The target was an OmpR/PhoB-type domain-containing protein from Actinomycetota.

Target sequence: MANSPLGPAETAVLRVLVDRVGRVTGRPDLNRLAGLDGSERRCDAALVTLRRLLGPGSIKTIRRRGWMLSEQSVDSARFLLDSRR

Starting antibody Fv, with heavy (HC) and light (LC) chains each numbered sequentially: VH: QVQLVQSGAEVKKPGASVKVSCRASGYSISGDAFSWVRQAPGQGLEWMGWIFAQFGVFDYSQKLQGRVTMTTDTSTNTVYMELRTLQSDDTAVYYCARRGLGPPGGSPRRYIEVWGQGTTVTVSS VL: DVVMTQSPLSLPVTLGQPASISCRSSQSLLYSTGYTYFNWFQQGPGQSPRRLIYKVSNRDSGVPDRFSGSGSGTDFTLKISRVEAEDVGVYYCMQQTRRPYTFGGGTKVEIK

Co-folded model of the target and the binder:
Amino acid sequence: MANSPLGPAETAVLRVLVDRVGRVTGRPDLNRLAGLDGSERRCDAALVTLRRLLGPGSIKTIRRRGWMLSEQSVDSARFLLDSRR
Amino acid sequence: QVQLVQSGAEVKKPGASVKVSCRASGYSISGDAFSWVRQAPGQGLEWMGWIFAQFGVFDYSQKLQGRVTMTTDTSTNTVYMELRTLQSDDTAVYYCARRGLGPPGGSPRRYIEVWGQGTTVTVSS
Amino acid sequence: DVVMTQSPLSLPVTLGQPASISCRSSQSLLYSTGYTYFNWFQQGPGQSPRRLIYKVSNRDSGVPDRFSGSGSGTDFTLKISRVEAEDVGVYYCMQQTRRPYTFGGGTKVEIK
């Protein structure tokens, strides 16, 4: 039985960032691709939780552009996403 | 240096359970994921599953789902694998292995894989 | 499940000569990020497995540069440029792209 510390919002955001690892994803694209109904607070809260789980430097804020999952964190991110099953 | 020391050999009858321990030294287990891999006599390697101790996250091989439980005890810095309802084809050497999932960066332990010495489990009637 | 098929199953080698081991997967091991989670392991007689290569071609720390990995998609190769006596043992390929993670059946390398 798999236990995951990820809620639905965190899962959706992390999936987008993993699929775009090494690329910057802006807030409008992140909200749309993660299906967060355009709520900046839900997206920001999810990013806070994901950074806590994956460690500092895992999700980089690119000033005025968005966020990016570091390549060093992709294996940990895959593990978290896959363990949802 | 990081070491994983496993519990000793076990002889079991069909239907019994076995719980193998894997004690880490040189660091705390709370930041790492651990895998269990087994090897039947004269056979290849079979992945059994992972446990990510700090988050309570685990992922078991579907073949073993329902019979295997992986746990940790941070107070003793030990990872456990329990296999229930043993059959003769569970006879194998059981290995624990560590993969560090710490923060991004140049830490040597992040991608260094460490294996325990193995624990022989024999299931015979 | 992804089936990993190694060839040859037994590989007698001459010291100082090159050796090559092949592994074929039943499905592409390319993940959506562009990474391929394919590994090589070595197991000496009476020893625990040791990872040699991860993500197709990256040597683990302490692995001699005579070991190299290559391949993509479904076809992968481990090469030893000059075999040394310490290289005897069984070599396993492994994939971690798709659950369940699976190993090849092994290739036994032994000195002629």
């Amino acid at each position: 039985m798999a236990n995951s510390p990820l809620g639905p919002a965190e899962t959706a955001v992390l999936r987008v960032l993993v699929d775009r690892v090494g690329r910057v994803t802006g807030r409008p694209d992140l909200n749309r691709l993660a299906g967060l109904d355009g709520s900046e607070r839900r997206c920001d809260a999810a990013l806070v939780t994901l950074r806590r789980l994956l460690g500092p430097g895992s999700i980089k804020t690119i000033r005025r552009r968005g966020w990016m999952l570091s390549e060093q964190s992709v294996d940990s991110a895959r593990f978290l996403l896959d363990s949802r099953r | 240096q990081v070491q994983l020391v496993q519990s000793g050999a076990e002889v079991k009858k069909p239907g019994a359970s076995v719980k193998v321990s894997c004690r880490a030294s040189g660091y705390s287990i709370s930041g790492d994921a651990f895998s269990w891999v087994r090897q039947a006599p004269g056979q290849g390697l079979e992945w059994m599953g992972w446990i990510f101790a700090q988050f309570g996250v685990f992922d078991y091989s579907q073949k073993l789902q329902g019979r295997v439980t992986m746990t940790t005890d941070t107070s003793t810095n030990t990872v456990y694998m329990e296999l229930r309802t043993l059959q003769s084809d569970d006879t194998a050497v059981y290995y624990c292995a560590r993969r560090g999932l710490g923060p991004p960066g140049g830490s040597p332990r992040r991608y260094i894989e460490v294996w325990g010495q193995g624990t022989t489990v024999t299931v015979s009637s | 499940d992804v089936v990993m098929t190694q060839s040859p199953l037994s590989l007698p080698v001459t010291l100082g000569q090159p050796a090559s081991i092949s592994c074929r997967s039943s499905q592409s091991l390319l993940y959506s990020t562009g990474y391929t989670y394919f590994n090589w392991f070595q197991q000496g007689p009476g020893q625990s497995p040791r990872r040699l290569i991860y993500k197709v071609s990256n040597r683990d720390s302490g692995v001699p540069d005579r070991f190299s990995g290559s391949g993509s998609g479904t076809d992968f190769t481990l090469k030893i440029s000059r075999v040394e006596a310490e290289d005897v043992g069984v070599y396993y390929c492994m994939q971690q792209t798709r659950r369940p993670y699976t190993f090849g059946g092994g290739t036994k390398v032994e000195i002629k």

All structures and binding effects described here were computed, not measured.

Trial 1 combined HC R110N with LC Y37R, and predicted affinity fell relative to the starting design, which remained the template. LC Y37 had hydrogen-bonded to target D75 and lain against target R78, whereas HC R110 had no stable partner. The variant could not be placed reliably. An arginine beside R78 may have been repelled, although neither edit was tested alone.

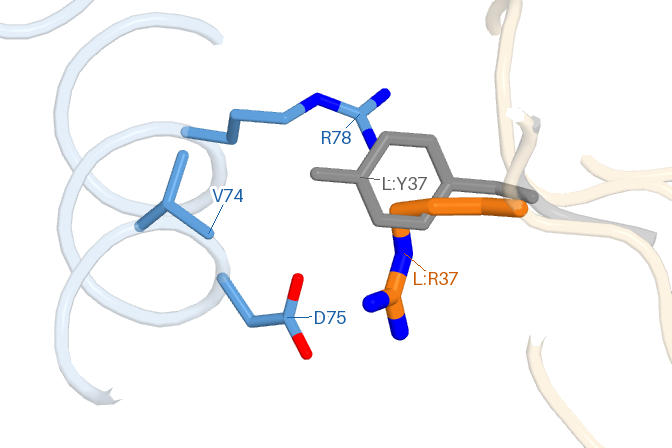
LC Y37R, overlaid on the template pose, near target V74, D75 and R78, with the old side chain gray, the new one orange and target residues blue. Throughout, dashed lines are the polar contacts of just the one model drawn; the text goes by what most predictions agree on, which may be fewer bonds.

In trial 2, HC F58A, LC Y37F and LC R99K were predicted to diminish binding. The original residues had contacted target M1, D75/R78 and D82, respectively. The edits removed a ring, a hydrogen-bonding hydroxyl and a guanidinium group at once, and with no dependable pose their effects could not be separated.

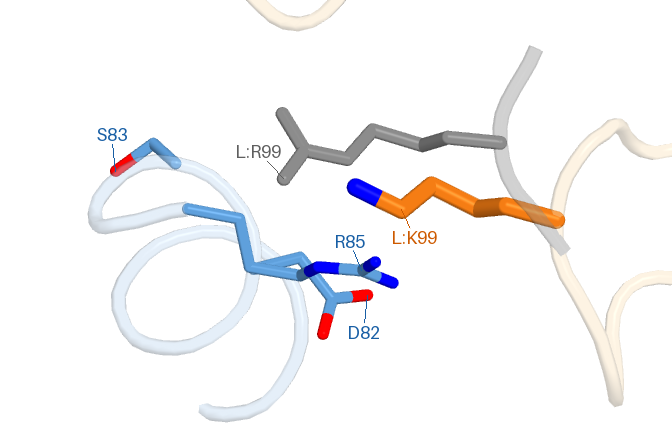
LC R99K with target D82, S83 and R85.

Trial 3 introduced HC L101A, HC R110Y and LC Y31E, and the modelled interface deteriorated. HC L101 had only grazed target S76 and HC R110 had no lasting contact, but LC Y31 had rested against target R78. The new binding mode was uncertain. Glutamate could in principle pair with arginine, but may have been a poor substitute for the ring's broad surface.

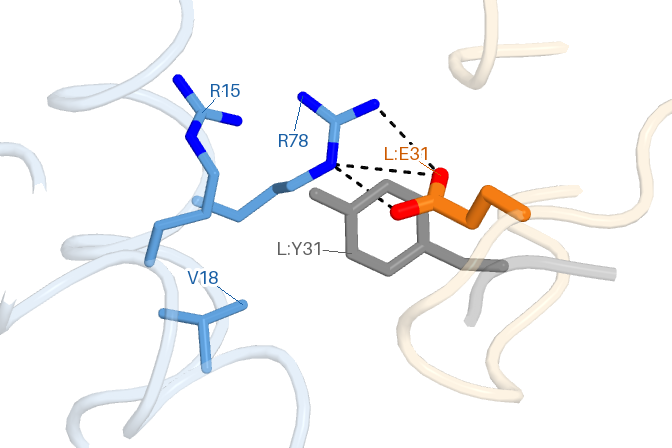
LC Y31E with target R15, V18 and R78.

The single edit LC Q96S, in trial 4, was predicted to be deleterious. LC Q96 had formed a backbone hydrogen bond to target R78, and the variant yielded no reliable pose. Serine can make the same backbone bond, so the contacts did not explain the loss.

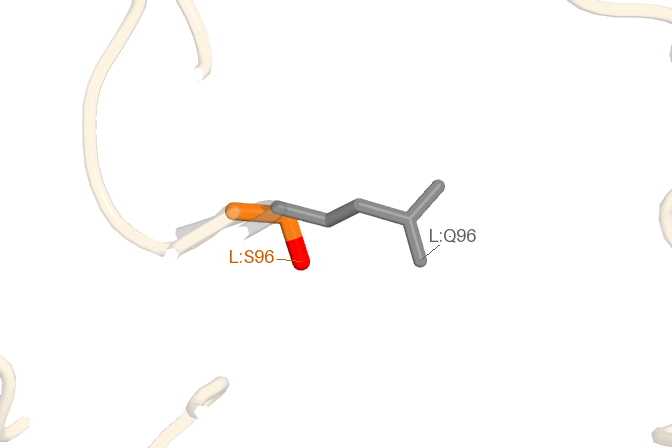
LC Q96S, with no target residue near enough to be drawn.

With HC L101I and LC Y31R in trial 5, predicted affinity fell. The HC edit conservatively changed a marginal contact with target S76, while the LC edit replaced the ring beside target R78 with a like charge. Repulsion or lost aromatic packing was plausible, but the complex was too uncertain to tell.

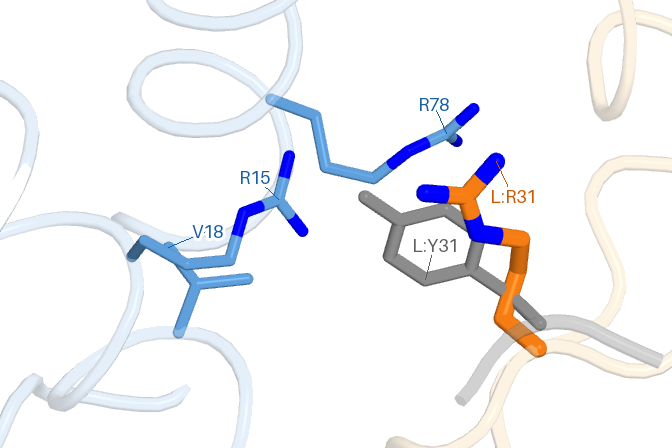
LC Y31R, overlaid on the template pose, near target R15, V18 and R78.

Trial 6 tested HC G105L, LC Y31Q and LC Q96Y, which together were predicted to weaken binding. Bulk was added where HC G105 had brushed target Q72 and where LC Q96 had bonded to target R78, and no convincing pose emerged. Acidic, basic and neutral replacements of LC Y31 had now all appeared in poorer variants, suggesting that the ring mattered more than charge.

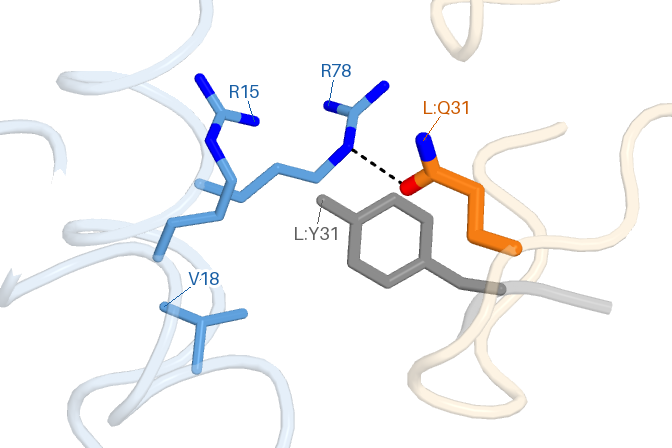
LC Y31Q with target R15, V18 and R78.

The edits of trial 7 were HC F52I, HC F58E and LC T97Y, and the modelled interface worsened. The two phenylalanines had contacted target F79 and M1, respectively, and LC T97 had made a backbone hydrogen bond to target R78. The variant's placement was unresolved, but losing two rings may have cost hydrophobic packing. The starting design was still the template.

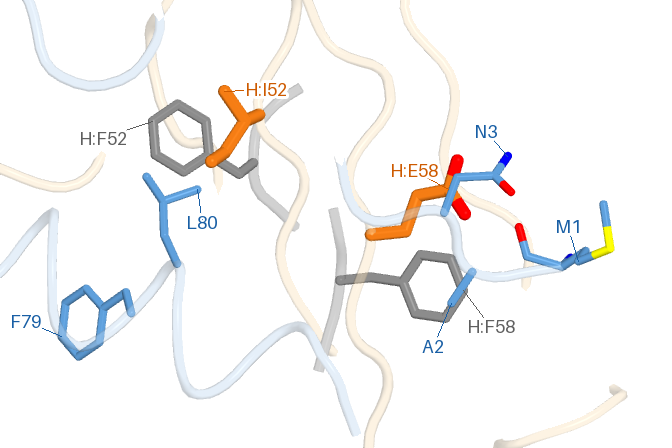
HC F58E and HC F52I with target M1, A2, N3, F79 and L80.

In trial 8, HC Q54K, HC R99Y and HC G102L were predicted to boost binding, and the variant became the template. HC K54 lightly contacted target L53, L54 and G55, where glutamine had made no stable contact. HC R99Y gave up a salt bridge to target D75 with no consistent replacement, HC L102 found no partner, and LC T33 lost its packing against target V18. The contacts did not readily account for the gain, but the salt bridge appeared dispensable.

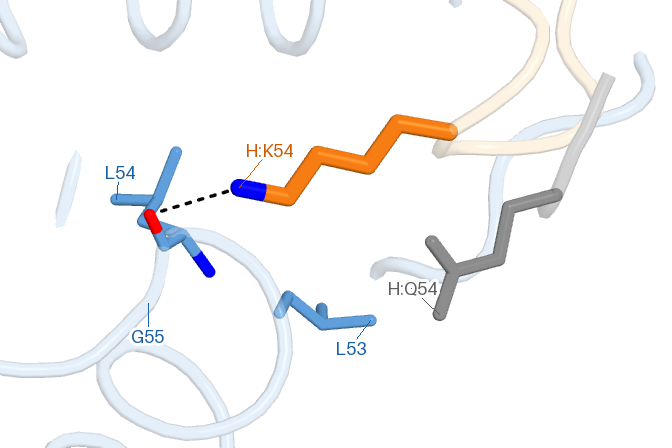
HC Q54K with target L53, L54 and G55.

Trial 9 combined HC P103V, LC S32Y and LC Y37F and was predicted to be neutral, so the template was kept. LC Y32 traded a hydrogen bond to target D19 for packing against target V18, D19 and R78. LC F37 retained target R78 and added V74, while HC V103 grazed target Q72. Gains and losses may have cancelled. LC Y37 showed no hydrogen bond in this template, which may have made its hydroxyl easier to lose.

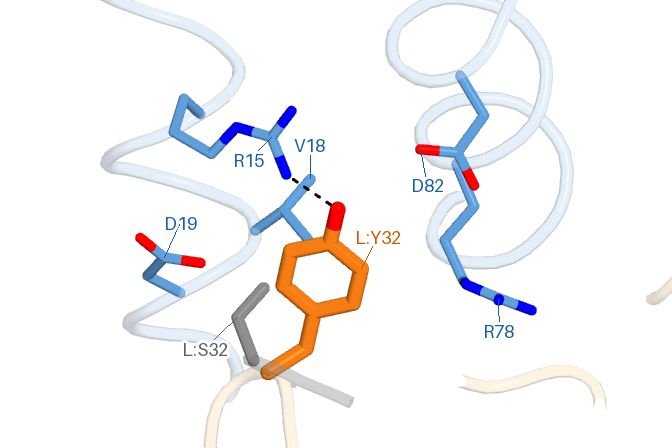
LC S32Y with target R15, V18, D19, R78 and D82.

For LC T33W with LC R99L, in trial 10, predicted affinity dropped and the template stood. LC T33 had sat loosely against target V18, V21 and V74, and LC R99 had hydrogen-bonded to the backbone of target D82. No trustworthy pose was obtained. Tryptophan may have been too large, and leucine could not supply a side-chain hydrogen bond.

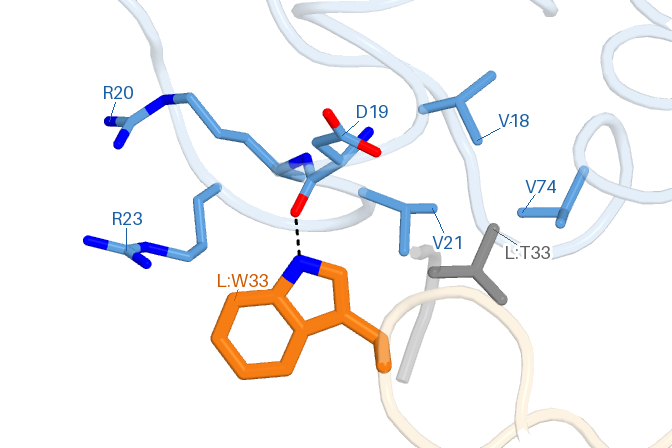
LC T33W with target V18, D19, R20, V21, R23 and V74.

Trial 11 tested HC R110Y alone, and predicted affinity rose. Neither residue contacted the target consistently, so the effect was probably indirect, perhaps through the conformation of CDR-H3. HC F58 gained a backbone-to-backbone hydrogen bond with target R84 and LC T33 settled against target V21, while contacts with target N3 and R15 were lost. The edit was carried forward, despite having been part of the poorer variant in trial 3.

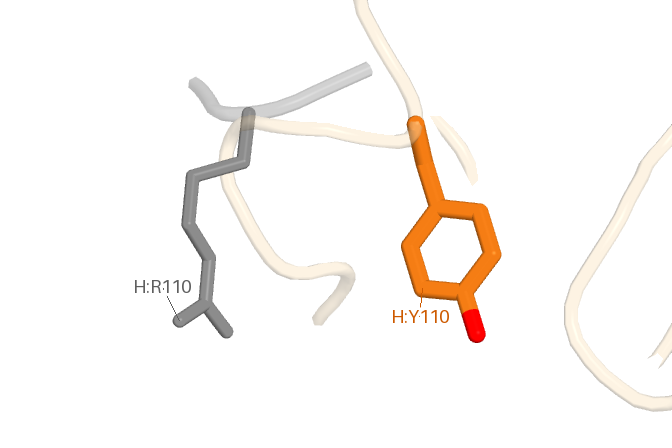
HC R110Y, with the old binder overlaid on the new pose and no target residue near enough to be drawn.

HC A33V and LC G34T, in trial 12, were predicted to be beneficial and both entered the template. Neither position had engaged the target before. HC V33 now lay against target F79, and LC T34 lightly touched target V21. HC F52 also gained target S76 and L80, and HC D59 reached target R84. Fuller hydrophobic packing around F79 may have outweighed the loss of LC hydrogen bonds to target D19 and D82 and of the LC T33 contact with V21.

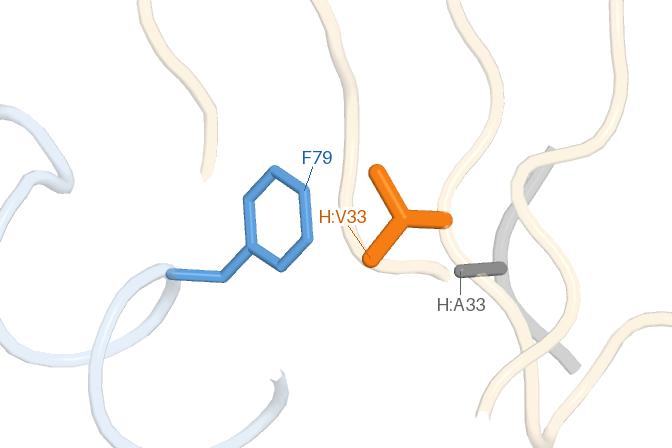
HC A33V with target F79.

Trial 13 introduced LC Y35L, LC Q96S and LC T97S, and the modelled interface improved, giving a new template. LC L35 kept target V74 but released V21, LC S96 preserved the backbone hydrogen bond to target R78, and LC S97 skimmed the same residue. LC Y31 regained its hydrogen bond to target D82 and also rested against it. The smaller side chains may have let the LC loops sit better. LC Q96S had been unfavorable alone in trial 4, so its effect apparently depended on context.

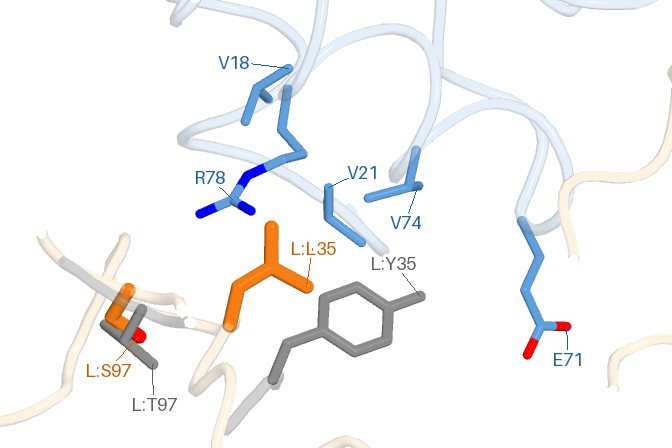
LC Y35L and LC T97S with target V18, V21, E71, V74 and R78.

In trial 14, HC L101V, HC P104S and HC P108K left predicted affinity about the same and were not retained. HC V101 kept target S76 and exchanged D75 for F79, HC S104 lost the proline's contacts with target G57 and S58, and HC position 108 remained unengaged. HC Y99, which by now bonded to target D75 in the template, lost that contact, while HC Y111 gained a hydrogen bond to the backbone of target E71. CDR-H3 seemed to tolerate alternative contacts.

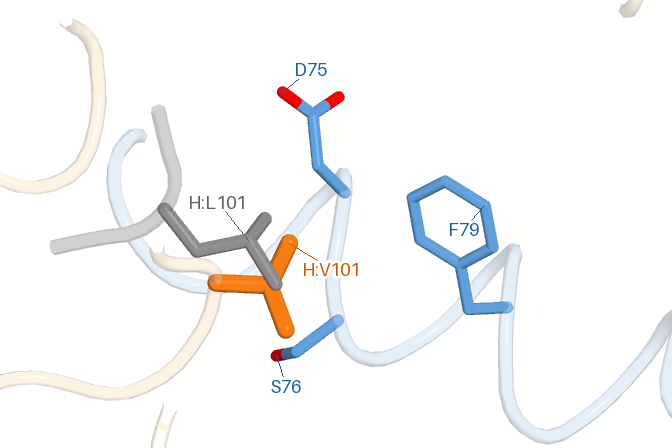
HC L101V with target D75, S76 and F79.

Trial 15 paired HC D59A with LC Y31K and was predicted to diminish binding, leaving the template unchanged. LC Y31 had spanned target V18, R78 and D82 and hydrogen-bonded to D82. Lysine lost these contacts and brought a positive charge near target R85. HC A59 no longer reached target R84, and neighboring HC F58 lost its hold on target R84 and R85. Either edit could have contributed, though the result again fitted a preference for tyrosine at LC 31.

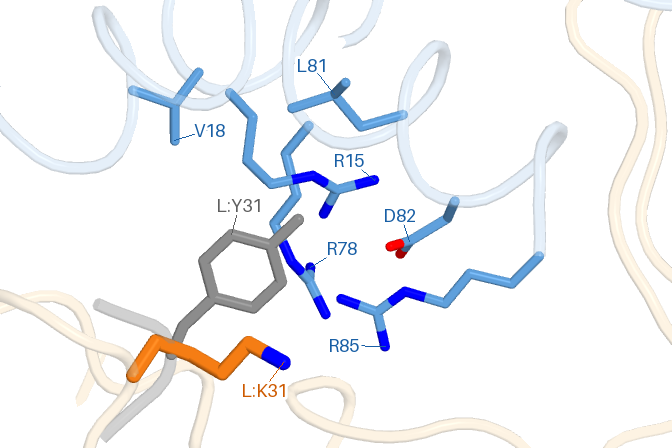
LC Y31K with target R15, V18, R78, L81, D82 and R85.

LC S32T, in trial 16, was predicted to be neutral and was not adopted. Threonine kept the contact with target D19 and added one with target V18. As in trial 9, more packing at this position brought no evident benefit.

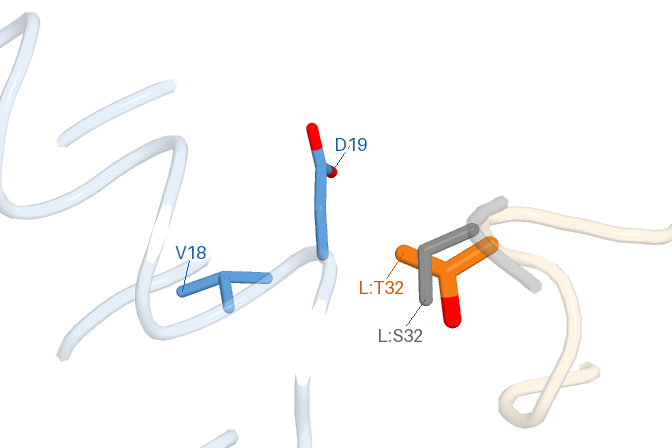
LC S32T with target V18 and D19.

The best design was the template from trial 13, carrying HC A33V, Q54K, R99Y, G102L and R110Y, and LC G34T, Y35L, Q96S and T97S. Its predicted binding was far better than that of the starting design, and its interface was modelled with moderate confidence.

Final design: VH: QVQLVQSGAEVKKPGASVKVSCRASGYSISGDVFSWVRQAPGQGLEWMGWIFAKFGVFDYSQKLQGRVTMTTDTSTNTVYMELRTLQSDDTAVYYCARYGLLPPGGSPRYYIEVWGQGTTVTVSS VL: DVVMTQSPLSLPVTLGQPASISCRSSQSLLYSTTLTYFNWFQQGPGQSPRRLIYKVSNRDSGVPDRFSGSGSGTDFTLKISRVEAEDVGVYYCMQSSRRPYTFGGGTKVEIK

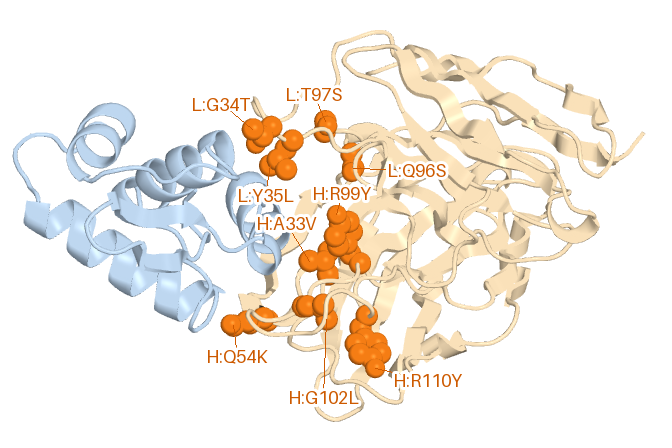
The final complex, with the target pale blue, the binder pale orange and side chains that differ from the start as orange spheres.

Overall, the predictions favored a binder that covered the target's C-terminal helix with aromatic and hydrophobic side chains. Target F79 was surrounded by HC V33, W50, F52 and Y99, with HC F55 covering nearby target P5, L53 and L80. Target D75 took hydrogen bonds from HC Y99, HC Y111 and LC Y37, and a salt bridge from LC K55. Target R78 was met by the rings of LC Y31 and Y37 and the backbone of LC S96, with LC Y31 also bonding to target D82. At the edges, HC F58 and D59 held the target's R84/R85 tail, HC K54 and LC T34 bonded to the backbones of target L53 and V21, respectively, and LC L35 covered target V74. Tyrosine was favored over arginine at HC 110, apparently indirectly.

The predictions disfavored variants that replaced LC Y31 with a charged or polar aliphatic residue, added positive charge beside target R78 or R85, removed the rings at HC 52 or 58, or replaced LC R99, despite its final position near the like charge of target R84. These preferences came from combined edits and so remained tentative for any single position.